# A minibinder against a VapC toxin from Longimicrobium

An arginine on one of the target's helices was the most distinctive residue of this site, with two helices of the starting binder gathered around it. The target was a VapC family toxin from a type II toxin-antitoxin system of Longimicrobium sp., possibly a single domain of the protein, and the binder was a helical miniprotein of 63 residues.

Target sequence: MFDTSALVKLYVVEPDSTTVRDMLRGAVAASASTQVIVCDFALPETVAALKQIVRSRTAARRGFSPAAFRRAVPQVWDDLTNGTPLLVVPASDYVHSAARIVEHHELRAPDAVHVATALGVERPVIFVSGDVEQCKVARAEGLEVIELAA

Starting binder: MSREERRAARQEEYDARLEELAEKAIELKRKMGAYAYDALHDLIQAEDPDEFEAKWGADFEGL

In silico complex, binder last:
């Protein structure tokens, strides 16, 4: 399962962008039993993250222009609404679990939804994230974690 | 027209061409499978559509 920080790496040049694309390529090449799971709330979060990157224009993100943002946004929408190769699951199914996570851990409510989603899906999943706090909480909840560089 | 104005006009034309390719790339994603995301990543970052098409243009044929 990808959180928003992992998903963003599909659309921008960041550390581990190649790693994330390789994971997605492996899922596309495999049968339908190997899919990348994302929460549907990742749609507004990813758009917001890309907009912040355009505004910040840091040296590490130089080259992500307003034009690149306009090209990326339709791709984010397509990836999160057409369900291939991503398996998109509704955040509403995991709200109660997310509330319990926030009760027991130092984690923001949107971030807890991603961890809760990974715990609640009916198949074993690996939690993939560049967010140190989500990775820490996911490990504490018993998830296998791949922590990406920020 | 100044050099700066000519460069800006060319970049606007390039961006328009890249946006047209981005619209087609959604359909390409459904046809290419595993490699579509490498092309999409390059397209999002592209500044020159001629360079993009030199690398990926064959994959857009038949759209």
């Amino acid at each position: 399962m990808f959180d928003t920080s992992a998903l963003v790496k599909l659309y921008v040049v960041e550390p581990d962008s190649t790693t994330v694309r390789d994971m997605l390529r492996g899922a596309v090449a495999a049968s339908a039993s190997t899919q990348v799971i994302v929460c549907d709330f990742a749609l507004p979060e990813t758009v917001a993250a890309l907009k912040q990157i355009v505004r910040s224009r840091t040296a590490a993100r130089r080259g992500f222009s307003p034009a690149a943002f306009r090209r990326a946004v339709p791709q984010v929408w397509d990836d999160l609404t057409n369900g291939t190769p991503l398996l998109v699951v509704p955040a509403s199914d995991y709200v109660h679990s997310a509330a319990r996570i926030v009760e027991h851990h130092e984690l923001r409510a949107p971030d807890a939804v991603h961890v809760a989603t990974a715990l609640g899906v009916e198949r074993p999943v690996i939690f993939v994230s560049g967010d140190v706090e989500q990775c820490k909480v996911a490990r504490a909840e018993g998830l296998e974690v791949i922590e990406l560089a920020a | 027209m100044s050099r700066e104005e000519r460069r800006a006009a060319r970049q606007e034309e390039y961006d328009a061409r890249l946006e047209e390719l981005a619209e087609k790339a959604i359909e390409l994603k459904r046809k290419m499978g595993a490699y579509a995301y490498d092309a999409l990543h390059d397209l999002i970052q592209a500044e020159d559509p001629d360079e993009f098409e030199a690398k990926w243009g064959a994959d857009f044929e038949g759209l």

All structures were computed, as was every verdict on whether binding rose, fell or held; nothing was measured. Each candidate was made from the parent, the best design up to that point, and compared with it.

That arginine was the target's Arg71. In the starting model, the binder's helix 1 met it with Asp15, Leu18, Glu19 and Ala22, while the backbone of binder residues 43, 44 and 46 hydrogen-bonded to it. Further along helix 1, Lys29 and Arg30 faced the target's Asp78 and Asp79. Helix 2 ran from the target's Arg25 and Val28 toward its Tyr11, Val12 and Val13.

## The end of helix 2 and the adjoining loop

In the A46D variant, predicted recognition of the target was poorer. The binder's Ala46, in the loop after helix 2, had hydrogen-bonded to the target's Arg71 through its backbone. A carboxylate near an arginine might seem attractive, but the aspartate variant could not be placed reliably on the target. It may have disturbed the loop shape that presented the backbone.

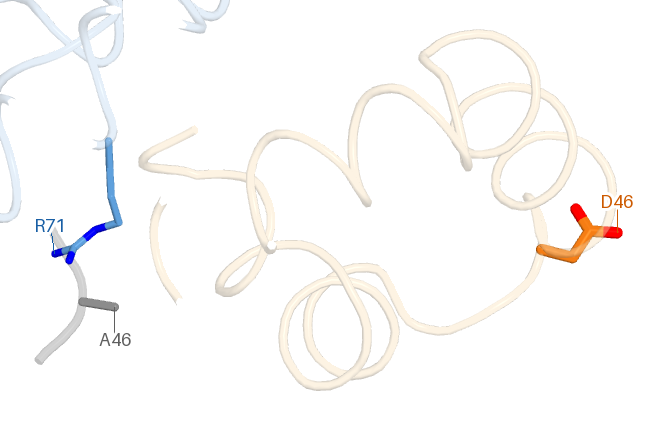
A46D overlaid on the parent's pose, with the old side chain in gray, the new one in orange and the target's Arg71 in blue. Here and below, any dashes link polar atoms that lie close in one sampled model; the text follows the consensus of the predictions, so the two can differ.

Once Q45N was made, the modelled interaction was strengthened, and this candidate became the parent. Like the glutamine, the binder's Asn45 hydrogen-bonded to the backbone of the target's Tyr11 and lay against Val13. The binder's His41 gained contact with Tyr11, while its Ala22 and Leu40 lost their contacts with the target's Gln75. Making the same bond with a shorter, less flexible amide may have cost less freedom of movement.

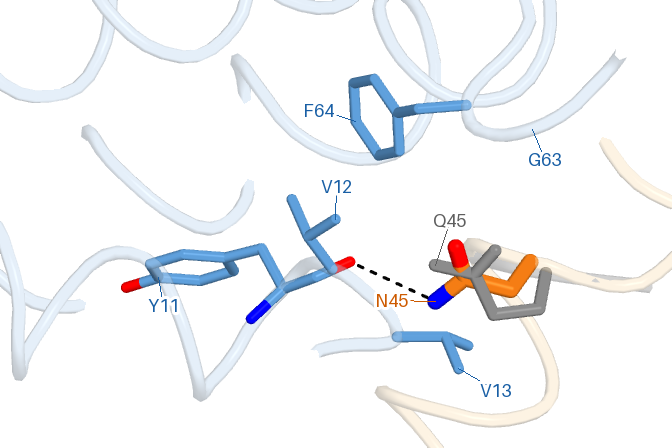
Q45N with the target's Tyr11, Val12, Val13 and Phe64.

The I44V substitution compromised predicted affinity. The binder's Ile44 had nestled among the target's Tyr11, Phe64, Ala68, Arg71 and Ala72. Valine kept the alanines and the arginine, including the backbone hydrogen bond, but no longer reached either aromatic ring, so the missing carbon probably left this hydrophobic pocket underfilled. The hydrogen bond from the binder's Lys29 to the target's Gln75 also disappeared.

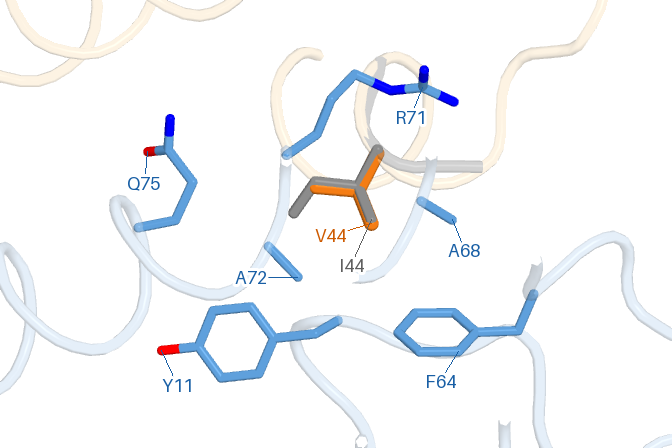
I44V among the target's Tyr11, Phe64, Ala68, Arg71, Ala72 and Gln75.

With A46S, recognition was computed to be poorer. The binder's Ser46 kept the backbone bond to the target's Arg71, and its Ala22 even regained a backbone bond to the target's Gln75. The contacts did not account for the decline, though the hydroxyl found no partner on the target.

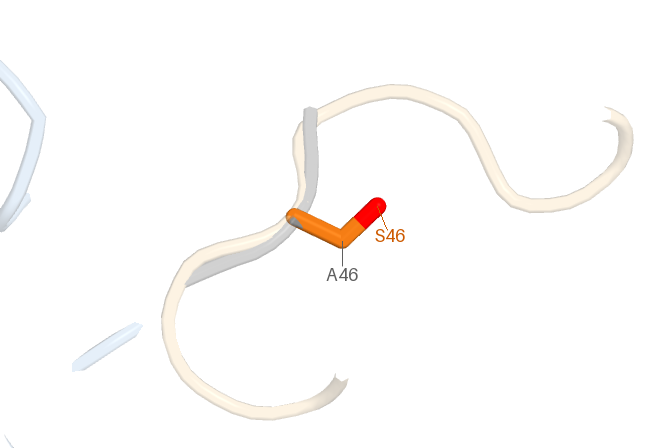
A46S, with no target residue near enough to be drawn.

## The faces of helices 1 and 2

Once E19D+H41F+A58P was introduced, the predicted interaction remained about as strong, and the parent was retained. The binder's Glu19 had only grazed the target's Ala67, Arg70 and Arg71 in the parent, whereas Asp19 formed salt bridges with both arginines. The binder's His41 had hydrogen-bonded to the target's Arg21 and the backbone of Val12. Phenylalanine gave up those bonds but kept the packing on Tyr11, Val12, Val13 and Arg21 and extended it to Leu10 and Ser17. Binder position 58, in helix 3, made no lasting target contact either way. Gains and losses may have cancelled, but the substitutions could not be judged separately.

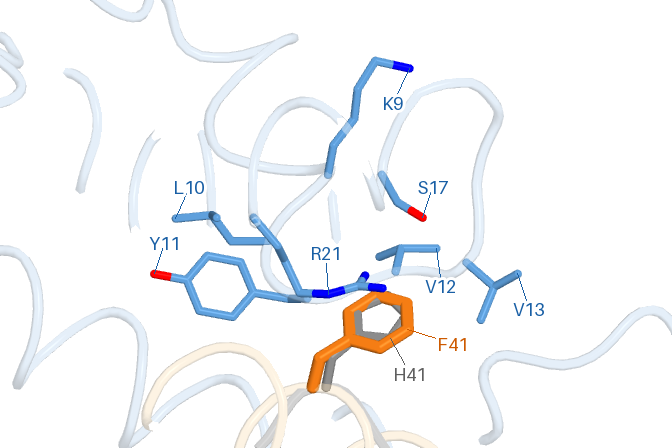
H41F against the target's Lys9 to Val13, Ser17 and Arg21.

The E19H substitution spared predicted affinity, and the parent stayed. The binder's His19 merely brushed the target's Arg71. Since the glutamate had also been only loosely engaged, an acid here appeared to be dispensable.

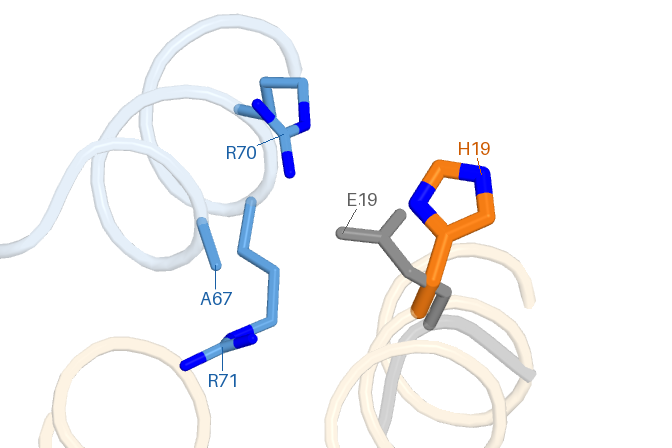
E19H near the target's Ala67, Arg70 and Arg71.

In the E19K variant, modelled recognition was poorer. The binder's Lys19 likewise only skimmed the target's Arg71, and the bond between the binder's Lys29 and the target's Gln75 was lost. Acidic and largely neutral residues had been tolerated here, so the likeliest explanation was repulsion between the lysine and the target's Arg70 and Arg71.

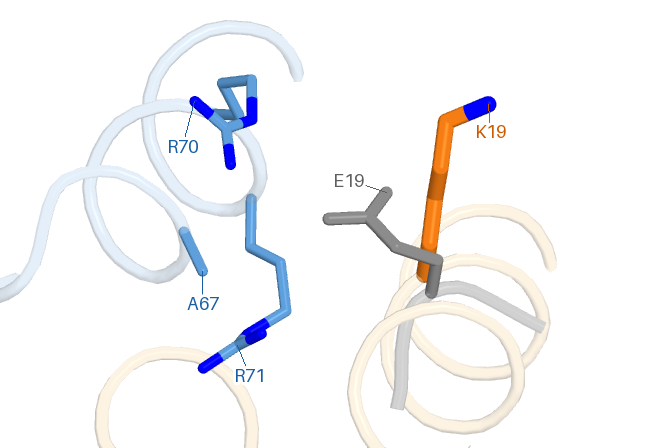
E19K near the target's Ala67, Arg70 and Arg71.

Once L18D was made, the computed interaction was severely undermined. The binder's Leu18 had rested against the target's Arg71, and with aspartate no dependable complex emerged. Arginine offers a greasy stem and a flat face as well as a charge, and this position apparently needed to cover that surface with a nonpolar side chain.

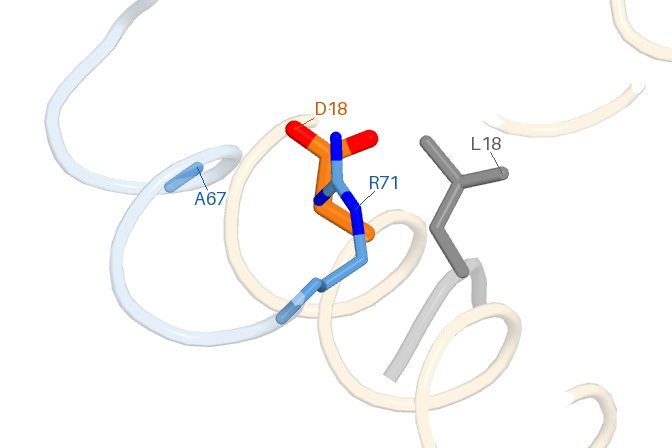
L18D overlaid on the parent's pose, beside the target's Ala67 and Arg71.

The Y37H substitution left predicted affinity essentially unchanged and was not carried forward. The binder's His37 reproduced the tyrosine's packing on the target's Leu24, Asp79 and Pro85, along with its hydrogen bond to Asp79. Either ring, carrying a hydrogen-bond donor, seemed able to serve this partly greasy, partly acidic patch.

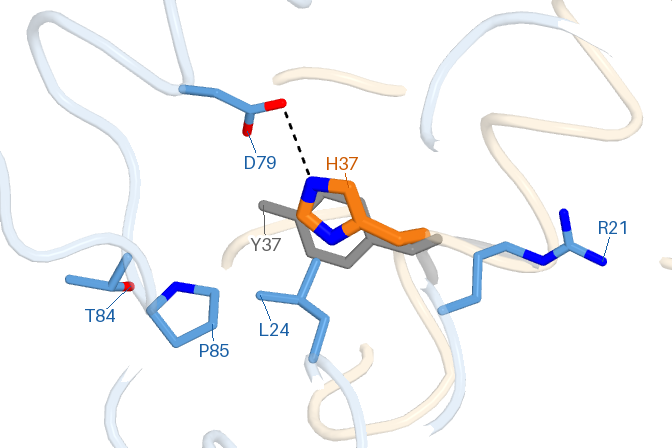
Y37H with the target's Arg21, Leu24, Asp79, Thr84 and Pro85.

In the H41D variant, predicted recognition was far poorer. The binder's His41 had lain across the target's Tyr11, Val12, Val13 and Arg21, with hydrogen bonds to the last and to the Val12 backbone. The aspartate variant found no convincing binding mode. As phenylalanine had been tolerated in combination, the ring's packing probably mattered more than its hydrogen bonds, and a small charged group was ill suited to replace it.

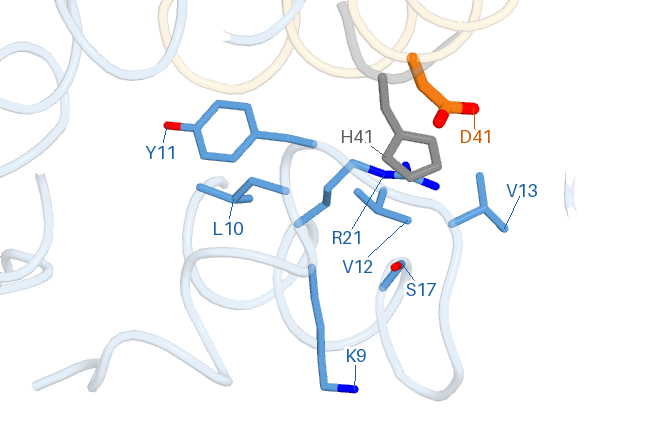
H41D beside the target's Lys9 to Val13, Ser17 and Arg21.

## Around Arg71, Gln75 and Arg25 of the target

Once A22I+A25D+A34E was introduced, the modelled interaction was greatly weakened. In the parent, the binder's Ala22 sat against the target's Arg71, Ala25 just reached Gln75, and Ala34 lay on Arg25 and Val28. The candidate had no trustworthy docked position. Crowding at position 22 or burial of either new acid could have been responsible, and none could be singled out.

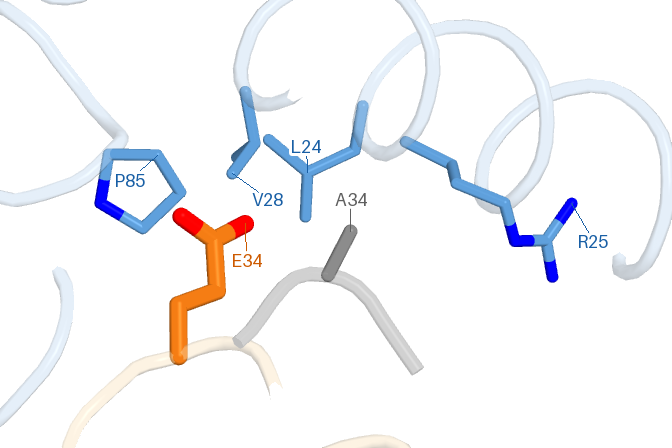
A34E overlaid on the parent's pose, with the target's Leu24, Arg25, Val28 and Pro85.

The combination A22N+A34D+N45Y compromised predicted affinity. The binder moved to a different pose, in which its Asn22 left the target's Arg71 for Thr18, Arg21 and Asp22. Its Asp34 traded the target's Arg25 and Val28 for Ser65 and Ala68, and its Tyr45 met Asp79 and Pro85 instead of Tyr11 and Val13. The new hydrogen bonds at these positions apparently did not compensate for the original fit, although which substitution drove the move was unclear.

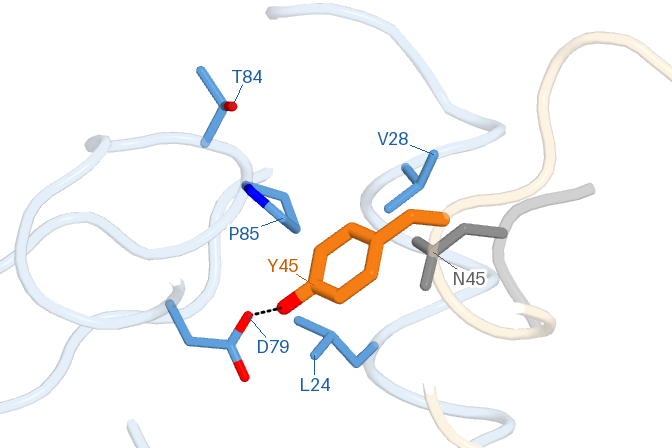
N45Y, with the parent overlaid on the new pose, near the target's Leu24, Val28, Asp79, Thr84 and Pro85.

In the L18A variant, computed recognition was poorer. With the binder's Leu18 no longer there to cover the target's Arg71, the placement of the binder became uncertain. Alanine added no charge, so lost nonpolar bulk probably explained this result and part of the larger loss with aspartate.

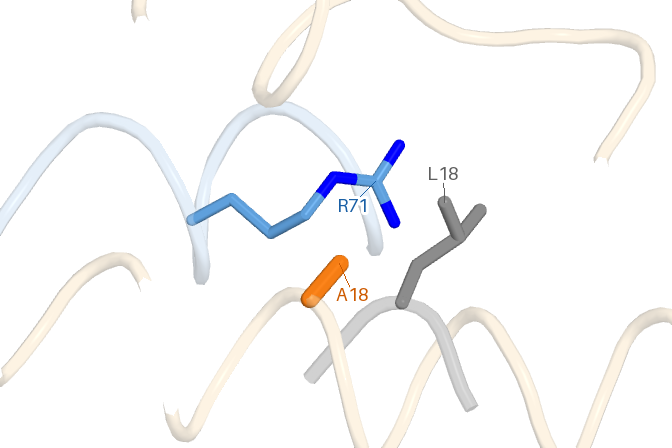
L18A beside the target's Arg71.

Once A25P was made, the predicted interaction was badly undermined. The binder's Ala25 had made only glancing contact with the target's Gln75, yet the proline variant yielded no credible complex. Proline lacks the backbone NH that a helix needs, and it probably distorted helix 1 in the middle of its binding face.

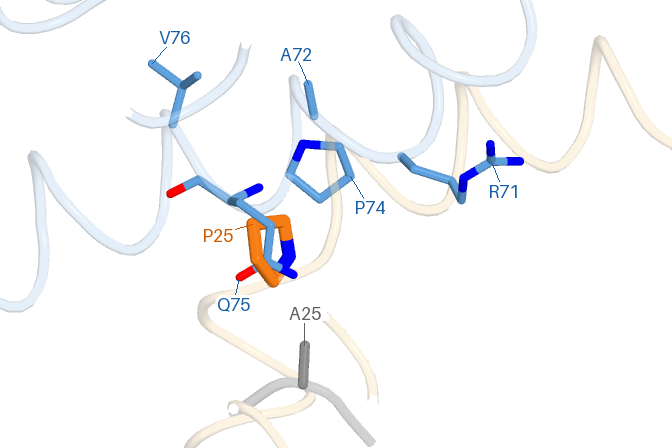
A25P overlaid on the parent's pose, near the target's Arg71, Ala72, Pro74, Gln75 and Val76.

The A46W substitution lowered predicted affinity. The backbone bond from the binder's Ala46 to the target's Arg71 gave way to a model with no well-defined binding position. Acidic, small polar and bulky aromatic replacements had now all fared worse, suggesting that alanine best suited the geometry of this loop.

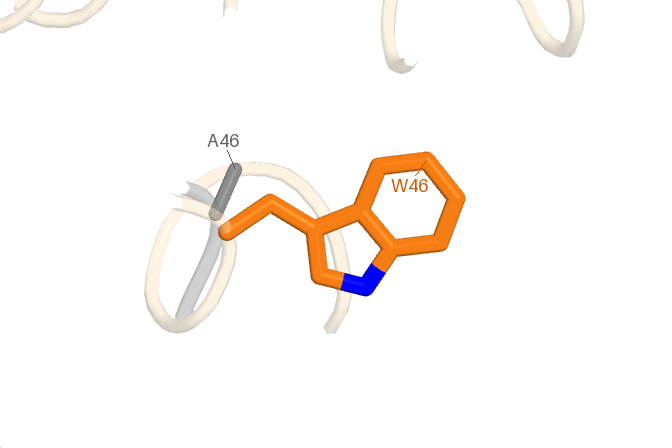
A46W, with no target residue within drawing range.

In the A25M variant, predicted recognition was far better, and it became the parent. The binder's Met25 packed against the target's Gln75, which alanine had scarcely reached. The binder's Ala22 also recovered its backbone bond to Gln75, while its Tyr37 gained contact with the target's Arg21 and its Leu40 with the target's Tyr11. Methionine is long, flexible and, unlike proline, comfortable in a helix, so it plausibly filled spare room and helped both helices settle.

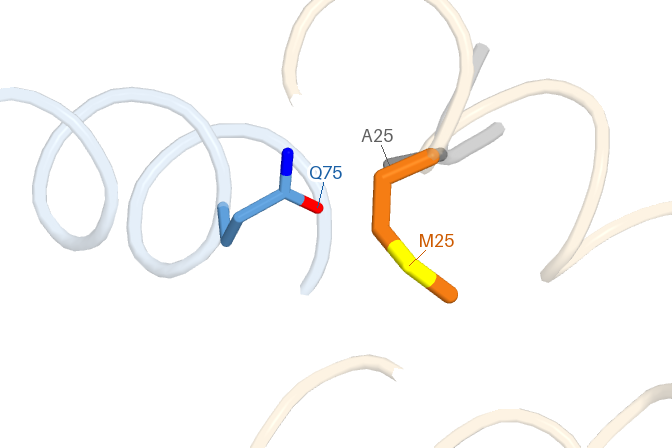
A25M beside the target's Gln75.

Once E27I+Y35D+D59L was introduced, the modelled interaction was strengthened, and all three substitutions passed into the new parent. The binder's Tyr35 had leaned on the target's Arg25, whereas Asp35 hardly reached it. Binder positions 27 and 59 had no persistent target contact before or after, so the contacts did not explain the gain. Long-range attraction to Arg25 or a steadier binder fold was possible, but no single substitution could be credited.

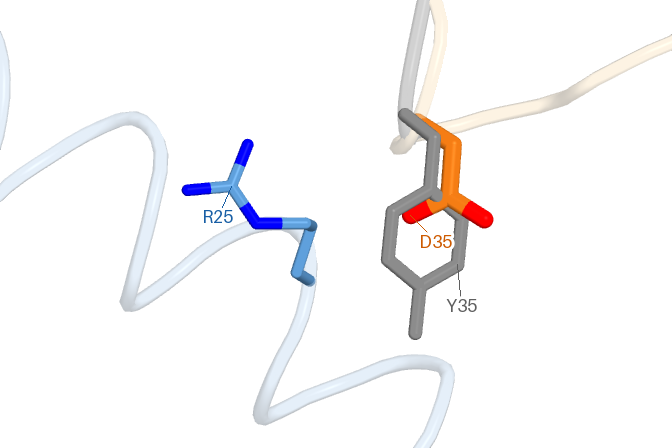
Y35D beside the target's Arg25.

The combination A22V+I26E+E47D sharply compromised predicted affinity, and the parent was kept. The binder's Ala22 had fitted against the target's Arg71 and bonded to Gln75, its Ile26 had rested on the target's Asp78, and its Glu47 had no regular partner. The candidate could not be docked with any certainty. A branched residue may have crowded position 22, and Glu26 may have been repelled by Asp78, but neither effect was isolated.

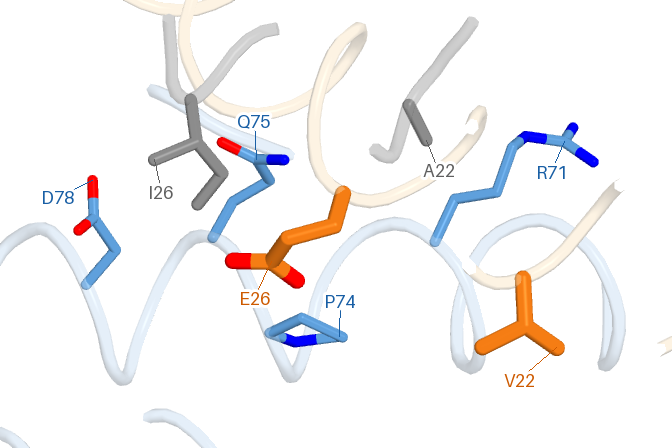
A22V and I26E overlaid on the parent's pose, with the target's Arg71, Pro74, Gln75 and Asp78.

## The interface as a whole

The best design carried A25M+E27I+Y35D+Q45N+D59L. It was predicted to bind far better than the starting design, with a confidently modelled interface.

Final binder: MSREERRAARQEEYDARLEELAEKMIILKRKMGADAYDALHDLINAEDPDEFEAKWGALFEGL

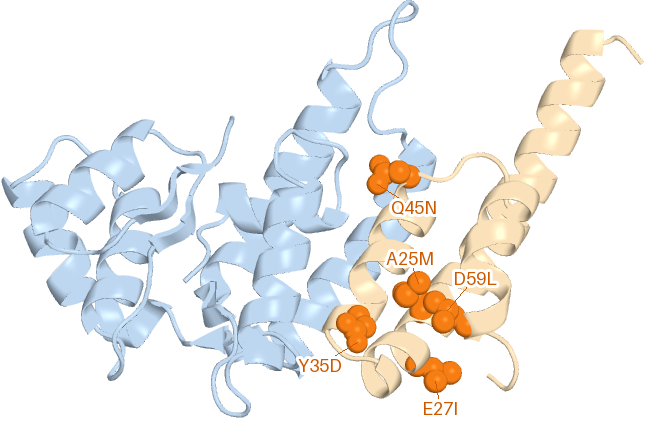
The final complex, with the target in pale blue, the binder in pale orange and the side chains that differ from the start as orange spheres.

The predictions favored a binder that wrapped the target's Arg71 with a sizeable nonpolar side chain at position 18, a salt bridge from Asp15, and backbone hydrogen bonds from positions 43, 44 and 46, with alanine kept at 46. Against the target's Gln75 they favored a long, helix-friendly residue at 25, where methionine gave the largest gain.

On the binder's helix 2, the models preferred isoleucine at 44 to reach the target's Tyr11 and Phe64, a short amide at 45 for the Tyr11 backbone, a ring at 41, and a hydrogen-bonding ring at 37 for the target's Asp79. The binder's Lys29 and Arg30 complemented the target's Asp78 and Asp79, and its Asp38 paired with the target's Arg21 and Arg25, although none of these binder residues was varied.

The predictions argued against aspartate at binder positions 18, 41 and 46 despite the nearby arginines, against trimming 18 or 44, and against lysine at 19 or proline at 25. They also leaned toward keeping Ala22, Ile26 and Ala34, with less certainty, because those were only ever replaced in combinations.